The starting design is a 94-residue minibinder that lies against its target, a tautomerase, pairing one of its strands with a target strand and resting neighbouring side chains on a target helix.

Target sequence: MPVVIIEMYPGRTPEQKRALVKAVTEAMVEYAGARPDHLHVILHEVAPENWALAGRLGTERDSVSDLPGGGGNAPSTQEEGGG

Starting binder sequence: SLADADADETFTLDVYYDDNDDDPRDLVRVTVTYMPDDDVRRVAVAAAVDDGEVRPAVAVLNDDGTWTPVGMAPGVRAIVTDPDGRTTEFVRPP

Backbone model:
């Protein structure tokens, strides 16, 4: 039984989570030949204070890029980086 | 390595859907673990949903140990890490 674990920030709606799980499940069925009833897909939402990159937590940044809608809010100055 | 035919295989896919690669808010990490008796093709898969649109990143492992991308949304950057720790990067321009 394959196990898929998806780790991401919180803030997605139940509809968005359902679409994400569906897309991953369909890709595993189509490309891996997995049986849906033998496939585990786990959404593991990780708060920014619990997720580090390059030794820095997501809460340790002074500037914040635009979030996709509905995400958790980070207190910061509003600065936009070039893109 | 100590890996043999009876070991679980874990593939990690890190997907970036934004031009700010240092921001964890843009990262989606997916691990797929296959058991030795799983009779399926090895695939690294992720997807994100932005404003109702699904943005997949899918790659298939070839017999020679290379990866073939089979479903990459425009503007996606993905890094696959195999069980041996080797990485392969895929970028789909916008």
């Amino acid at each position: 039984m394959p196990v898929v674990i998806i780790e991401m920030y919180p803030g997605r709606t139940p509809e968005q989570k359902r679409a994400l799980v569906k897309a991953v499940t369909e890709a595993m069925v189509e490309y891996a030949g997995a049986r849906p009833d033998h496939l585990h897909v786990i959404l593991h939402e990780v708060a920014p204070e619990n997720w580090a990159l390059a030794g820095r937590l997501g809460t340790e940044r002074d500037s914040v890029s635009d979030l996709p809608g509905g995400g958790g809010n980070a207190p910061s100055t509003q600065e936009e980086g070039g893109g | 390595s100590l890996a043999d035919a009876d070991a679980d295989e874990t593939f990690t896919l890190d997907v970036y859907y934004d031009d700010n690669d240092d921001d964890p808010r843009d990262l989606v990490r997916v691990t797929v673990t296959y058991m030795p008796d799983d009779d399926v093709r090895r695939v690294a898969v992720a997807a994100a949903v932005d404003d109702g649109e699904v943005r997949p990143a899918v790659a298939v492992l070839n017999d020679d140990g290379t990866w073939t991308p089979v479903g990459m949304a425009p503007g996606v950057r993905a890094i696959v890490t195999d069980p041996d720790g080797r990485t392969t990067e895929f970028v789909r321009p916008p």

In the binder's second strand, R29, T31 and T33 form backbone hydrogen bonds with target E7, I5 and V3. Binder valines 43, 45, 49, 54, 58 and 70 cover the largely nonpolar helical surface between target Q16 and A32. All structures and changes in binding here come from prediction, not measurement. Each trial alters the parent sequence, meaning the best design so far.

The first trial is R25Q+V30T+V60H. In the parent sequence, R25 touches target Y9 and S65, V30 rests on target I6, and V60 grazes target Y31. Predicted binding is essentially unchanged. Q25 and T30 keep only faint contacts and H60 has no lasting one, while binder V40 gains target A34, which may offset the losses.

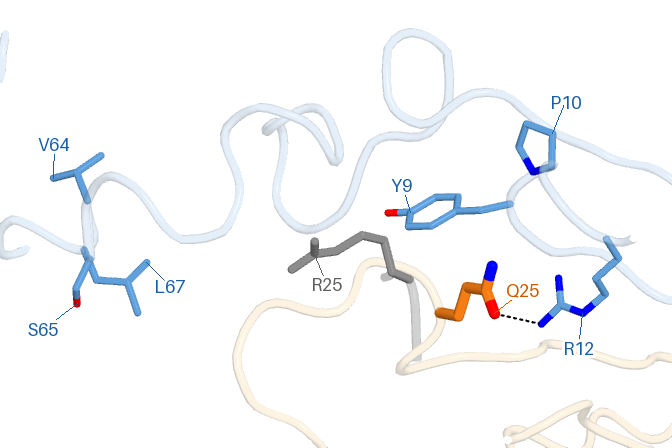
R25Q near target Y9, R12 and S65, with the old side chain gray, the new one orange and target residues blue. In every panel, a dashed line is a polar contact in that particular model; the discussion ignores those that don't recur across predictions.

V49N puts an amide in place of a third-strand valine lying against target Q16 and L20. The variant scores level with the parent sequence. N49 keeps both contacts and hydrogen-bonds to target R12, perhaps just repaying the cost of taking a polar group out of water.

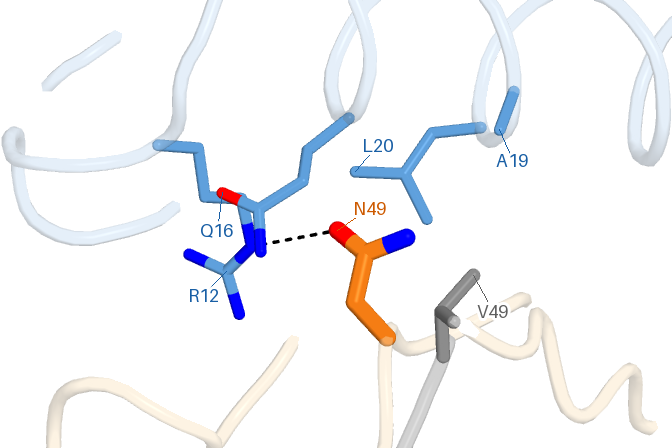
V49N beside target R12, Q16, A19 and L20.

Next comes R29N+V49Y+V58K. Binder R29 pairs with the backbone of target E7, V49 meets target Q16 and L20, and V58 leans on target Y31. Predicted affinity decreases sharply, and the binder can no longer be placed reliably. A bulky ring or a charge against the helix could be responsible, but the trial does not separate the replacements.

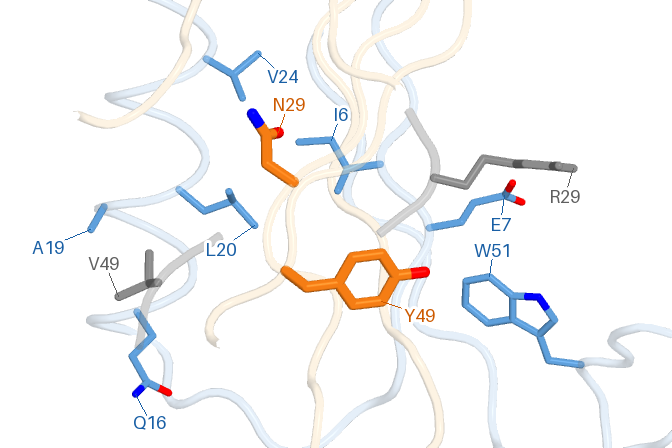
R29N and V49Y laid onto the parent's pose, near target E7, Q16, L20 and W51.

R25Q+V32K+V43T alters the loop arginine beside target Y9 and S65, a valine on target V4, and another against target M28, Y31 and A32. The result is a large predicted loss, with no dependable model of the complex. Since R25Q was tolerated earlier, the likelier cause is charge or polarity where the two valines met nonpolar side chains.

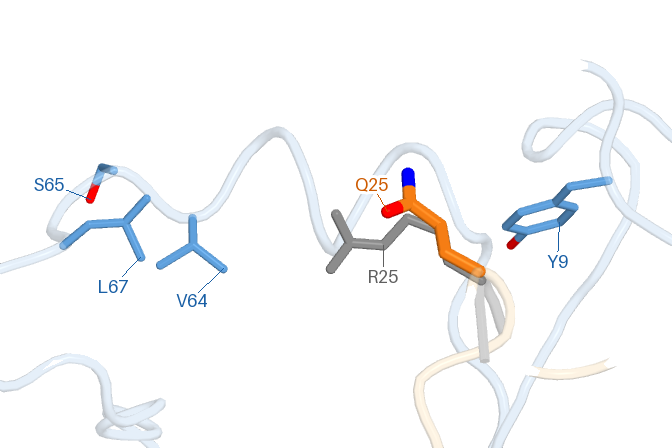
R25Q with target Y9, V64, S65 and L67.

In P24T+R25D+V54A, both original loop residues touch target Y9, R25 also reaches target S65, and V54 sits on target A19. The score is about the same. T24 and D25 let go of the target, whereas A54 still reaches A19. This loop's contacts therefore seem to contribute little.

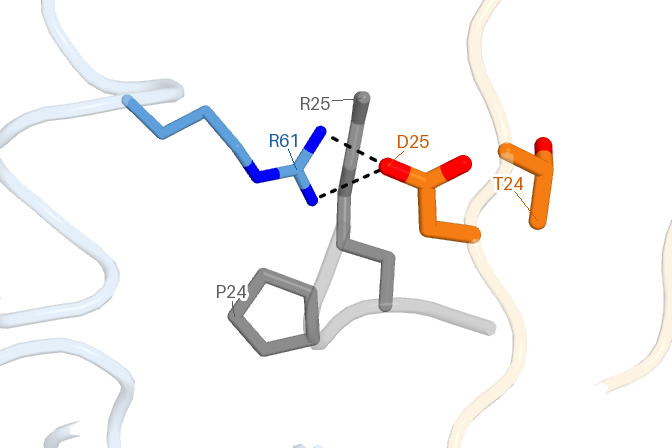
P24T and R25D near target R61, with the parent laid onto the new pose.

L27E+V30A+Y34R changes second-strand side chains that meet target W51, target I6, and target P2 and M28, respectively. Predicted affinity holds steady. E27 and A30 only skim the target and R34 finds no stable partner, while binder V40 settles against target A32 and A34. Strand pairing uses the backbone, which may explain the tolerance.

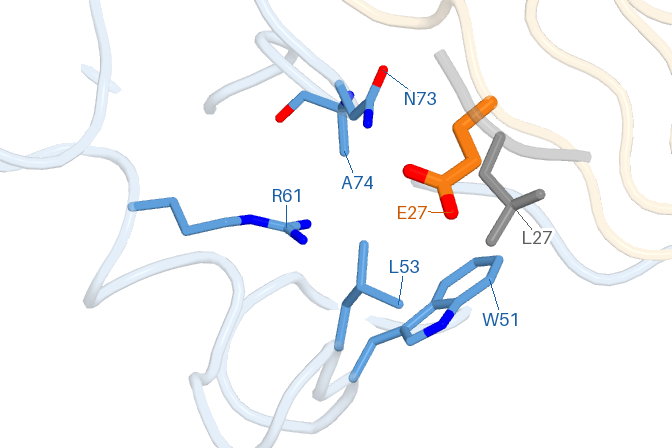
L27E among target W51, L53 and R61.

The following trial is D19E+R25W+A47I. Binder D19 has no regular partner, R25 contacts target Y9 and S65, and A47 just reaches target L20, A23 and V24. There is no clear predicted gain or loss. Yet W25 spreads over a patch including target Y9, W51 and L53, I47 fits more closely against the helix, and binder D23 forms a salt bridge with target R61. More contact does not automatically improve a prediction.

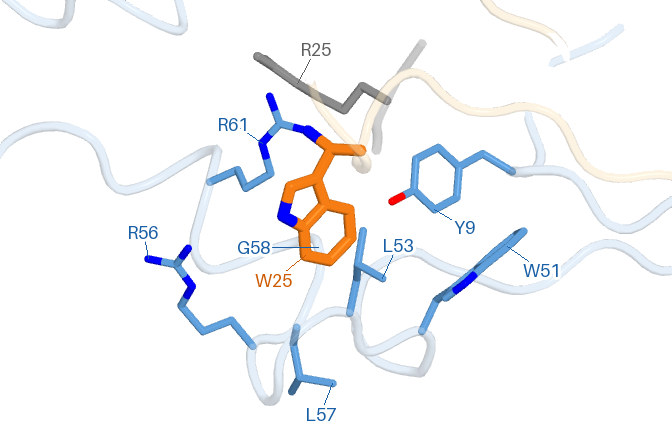
R25W with target Y9, W51, L53 and R61, the parent laid onto the new pose.

V15L+N20R+D21S replaces a first-strand residue and two loop residues, none in steady contact with the target. This variant scores above the starting design and becomes the parent sequence. The new residues do not engage the target either, so contacts do not explain the gain. Reduced negative charge on an acidic loop or altered internal packing might contribute, but no single replacement can be credited.

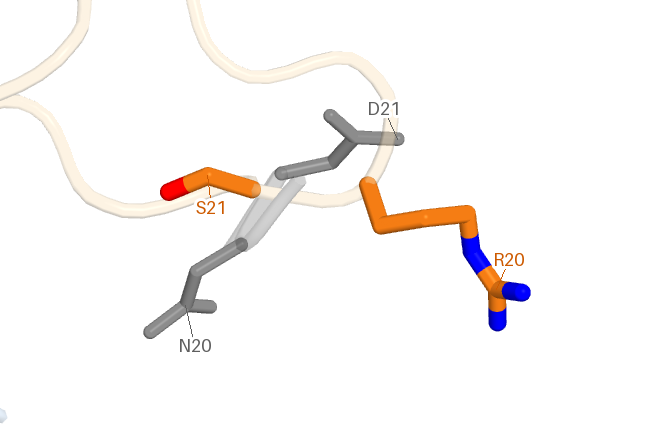
N20R and D21S, with the parent laid onto the new pose and no target residue close enough to draw.

Y34N+D38N+V43D involves binder Y34, on target P2 and M28; D38, hydrogen-bonded to the backbone of target M1; and V43, against target Y31 and A32. Predicted binding is greatly reduced, and no trustworthy pose emerges. Burying a carboxylate at position 43 is a plausible cause, echoing the trial containing V43T, although neither replacement was tested alone.

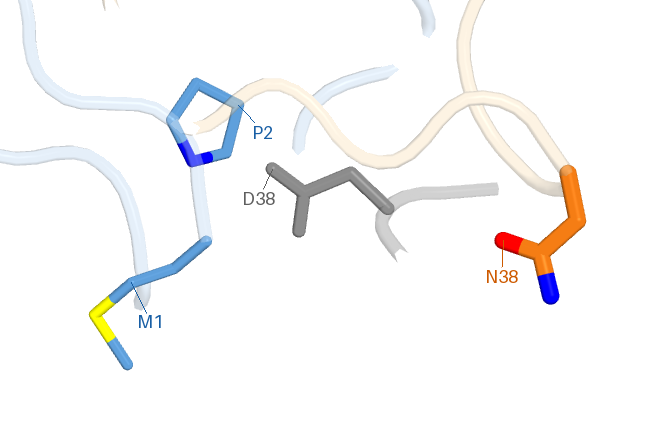
D38N laid onto the parent's pose, beside target M1 and P2.

With L27Q+R29Q+A48V, the residues replaced are a leucine on target W51, an arginine paired with target E7, and an alanine brushing target L20. The variant roughly ties with the parent sequence. Q29 preserves the backbone hydrogen bond and picks up W51, possibly compensating for Q27 leaving it. V48 makes no persistent contact.

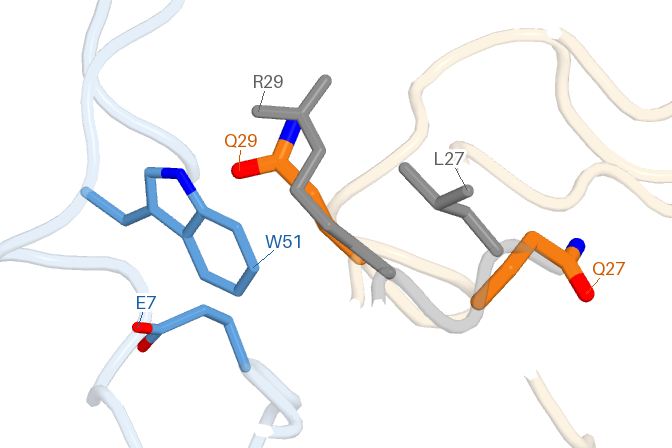
L27Q and R29Q with target E7 and W51.

R29H+V30Y+T33F falls within the paired strand, where R29 and T33 bond to the backbone of target E7 and V3, and V30 faces target I6. It is far inferior by the score, and its placement is uncertain. Position 30 accepted threonine and alanine, so tyrosine may be too large, though either of the other rings could also disturb the pairing.

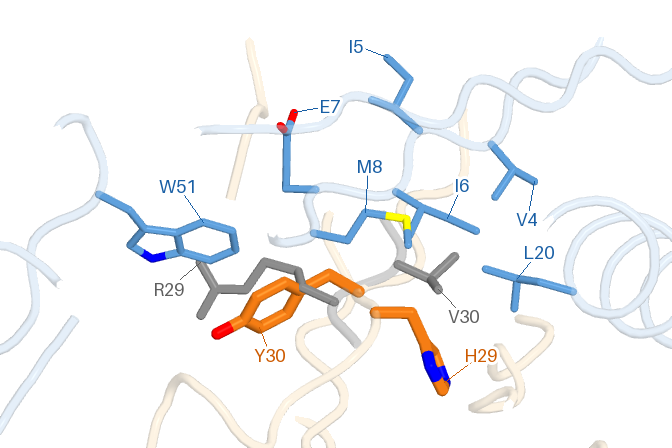
R29H and V30Y near target V4 through M8, L20 and W51.

D22E lengthens an acidic loop residue that lightly touches target L53. Predicted binding is unchanged. E22 keeps the same charge and the same glancing contact, so the target probably sees little difference.

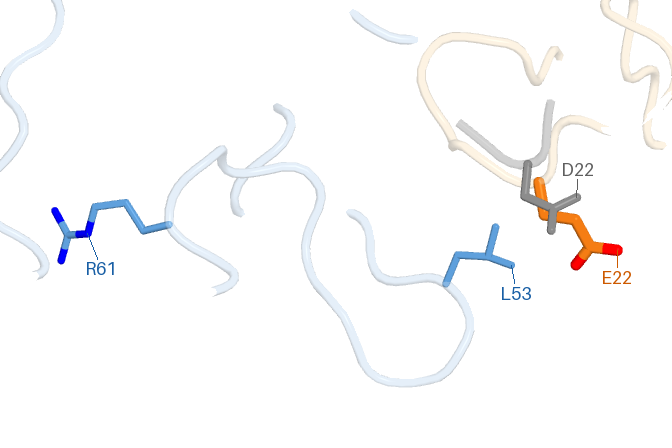
D22E near target L53 and R61.

D23A removes a binder carboxylate lying close to the like charge of target D62. The score hardly moves. The new alanine grazes target R61, and binder Y16 comes against target L53. Any repulsion relieved was presumably weak, as is common between charges exposed to water.

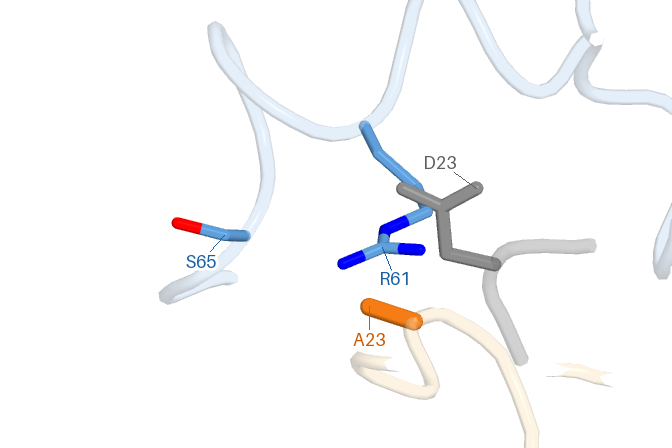
D23A near target R61 and S65, with the parent laid onto the new pose.

G71R adds a long, basic side chain in the fifth strand, where glycine had no sustained target contact. Predicted affinity increases, and the replacement joins the parent sequence. R71 only brushes target Y31, while binder V49 gains target A19 and binder D38 loses target P2. Positive charge near target E30 may help, or replacing flexible glycine may steady the strand.

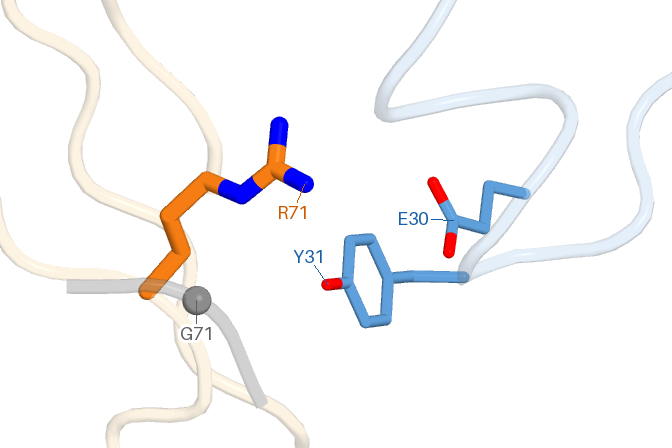
G71R beside target E30 and Y31.

P24L+R29K+V58G changes a proline on target Y9 and L53, the arginine paired with target E7, and a valine on target Y31. It scores far below the parent sequence. L24 adds target W51, K29 keeps the backbone bond, and binder R71 forms a salt bridge with target E30. However, G58 leaves Y31, and binder V43, V45 and V49 lose target M28, V24 and A19. Because positions 24 and 29 have tolerated other replacements, a loosened hold on the helix through V58G is the leading suspect.

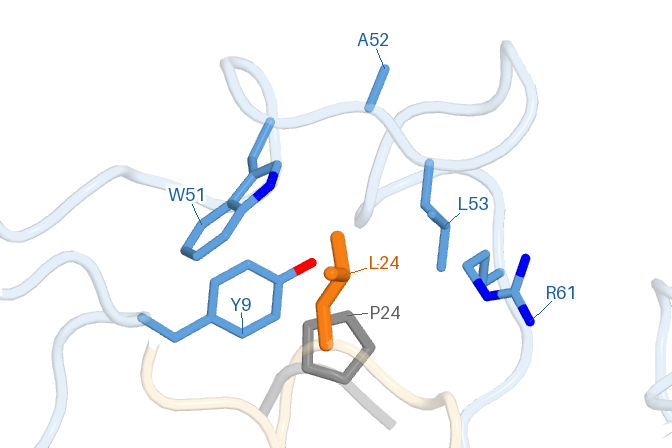
P24L among target Y9, W51 and L53.

R77E reverses a charge in the sixth strand, at a position with no steady target partner. Predicted binding is reduced. E77 has no partner either, but contacts shift elsewhere: binder V45 and V49 lose target A27 and A19, while binder V54 gains A19. The effect appears indirect, perhaps acting through the fold or the charge of an already acidic binder.

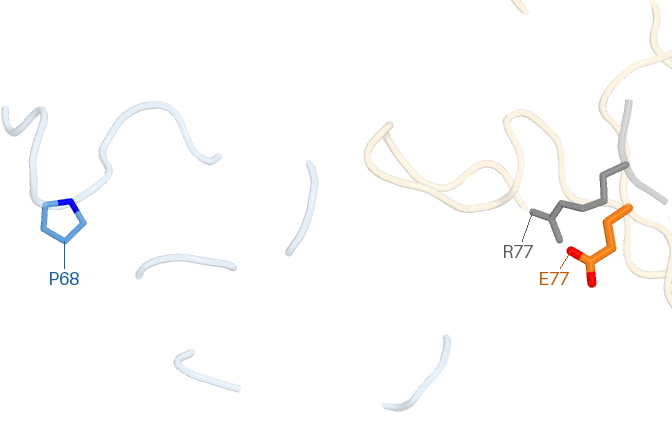
R77E with target P68.

V49L enlarges the valine that now rests on target Q16, A19 and L20. The outcome is a predicted loss. L49 reaches target R12 but cedes A19 to binder V54, and binder V45 loses target A27. As the more compact asparagine was tolerated in an earlier parent, fit may matter more here than hydrophobicity.

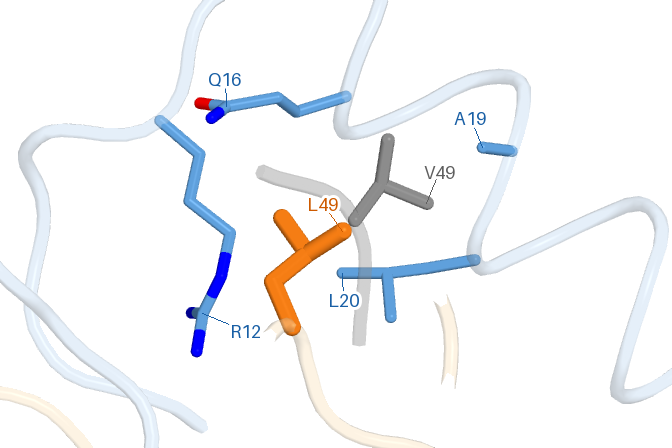
V49L beside target R12, Q16, A19 and L20.

V40M+A47R+D51Q replaces residues with only light contacts: V40 near target P2 and A32 through A34, A47 near target L20, A23 and V24, and D51 near target Q16. Predicted affinity decreases steeply. M40 settles on P2 and A34, R47 lies on A23, and Q51 disengages, while binder R41, V45 and V49 each lose some packing against the helix. Arginine may suit this nonpolar patch less than the isoleucine tolerated earlier, though its effect is not isolated.

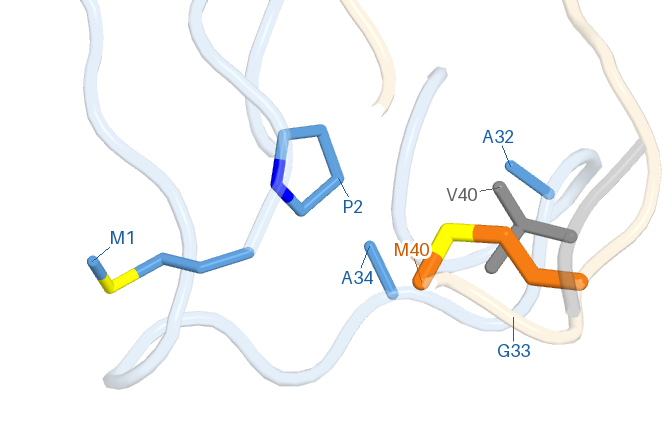
V40M near target P2, A32, G33 and A34.

V70I adds one carbon to a valine lying against target Y31. The variant is neither superior nor inferior by the score, so the parent sequence stays. I70 keeps that contact, suggesting that either branched, nonpolar side chain serves.

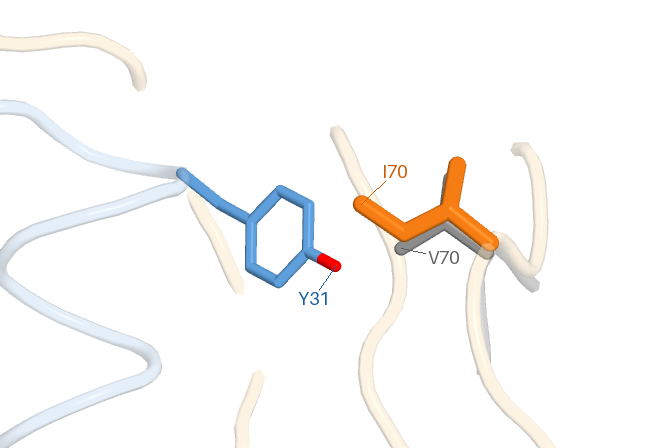
V70I against target Y31.

The best design overall carries V15L+N20R+D21S+G71R and scores far above the start, with a confidently modelled interface.

Final binder sequence: SLADADADETFTLDLYYDDRSDDPRDLVRVTVTYMPDDDVRRVAVAAAVDDGEVRPAVAVLNDDGTWTPVRMAPGVRAIVTDPDGRTTEFVRPP

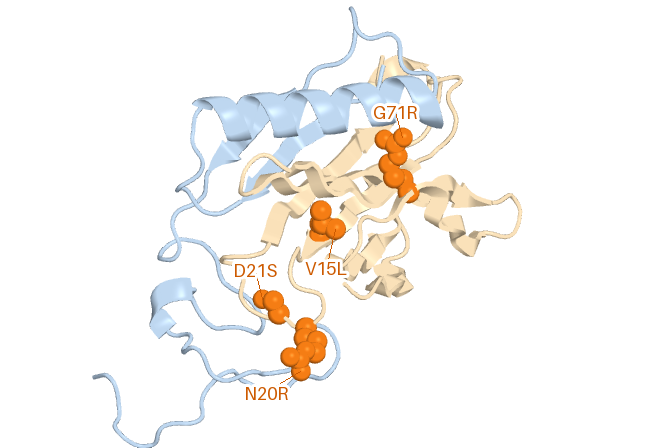
The final complex, with the target pale blue, the binder pale orange and the side chains that differ from the start as orange spheres.

Against this target, the predictions favor a binder strand whose positions 29, 31 and 33 pair with the backbone of target E7, I5 and V3. They also favor compact, nonpolar side chains alongside it: binder V32 on target V4 and M28, V43 and V45 on the helix from target V24 to A32, and V58 and valine or isoleucine 70 on target Y31. Binder position 49 does better with valine or asparagine than with leucine, and position 30 accepts small residues.

What to avoid, judging mostly from combined replacements, is charge or polarity at binder positions 32 and 43, lysine or glycine at 58, arginine at 47, and several new rings in the paired strand. Added contacts from the loop around binder position 25 bring no evident benefit. The predicted gains instead come from outside the main contact surface, in variants that make the binder less negative, although not every such variant helps. The favored design keeps arginine at 71 and 77, retains L15, R20 and S21 as a group, and leaves the strand pairing and valine surface intact.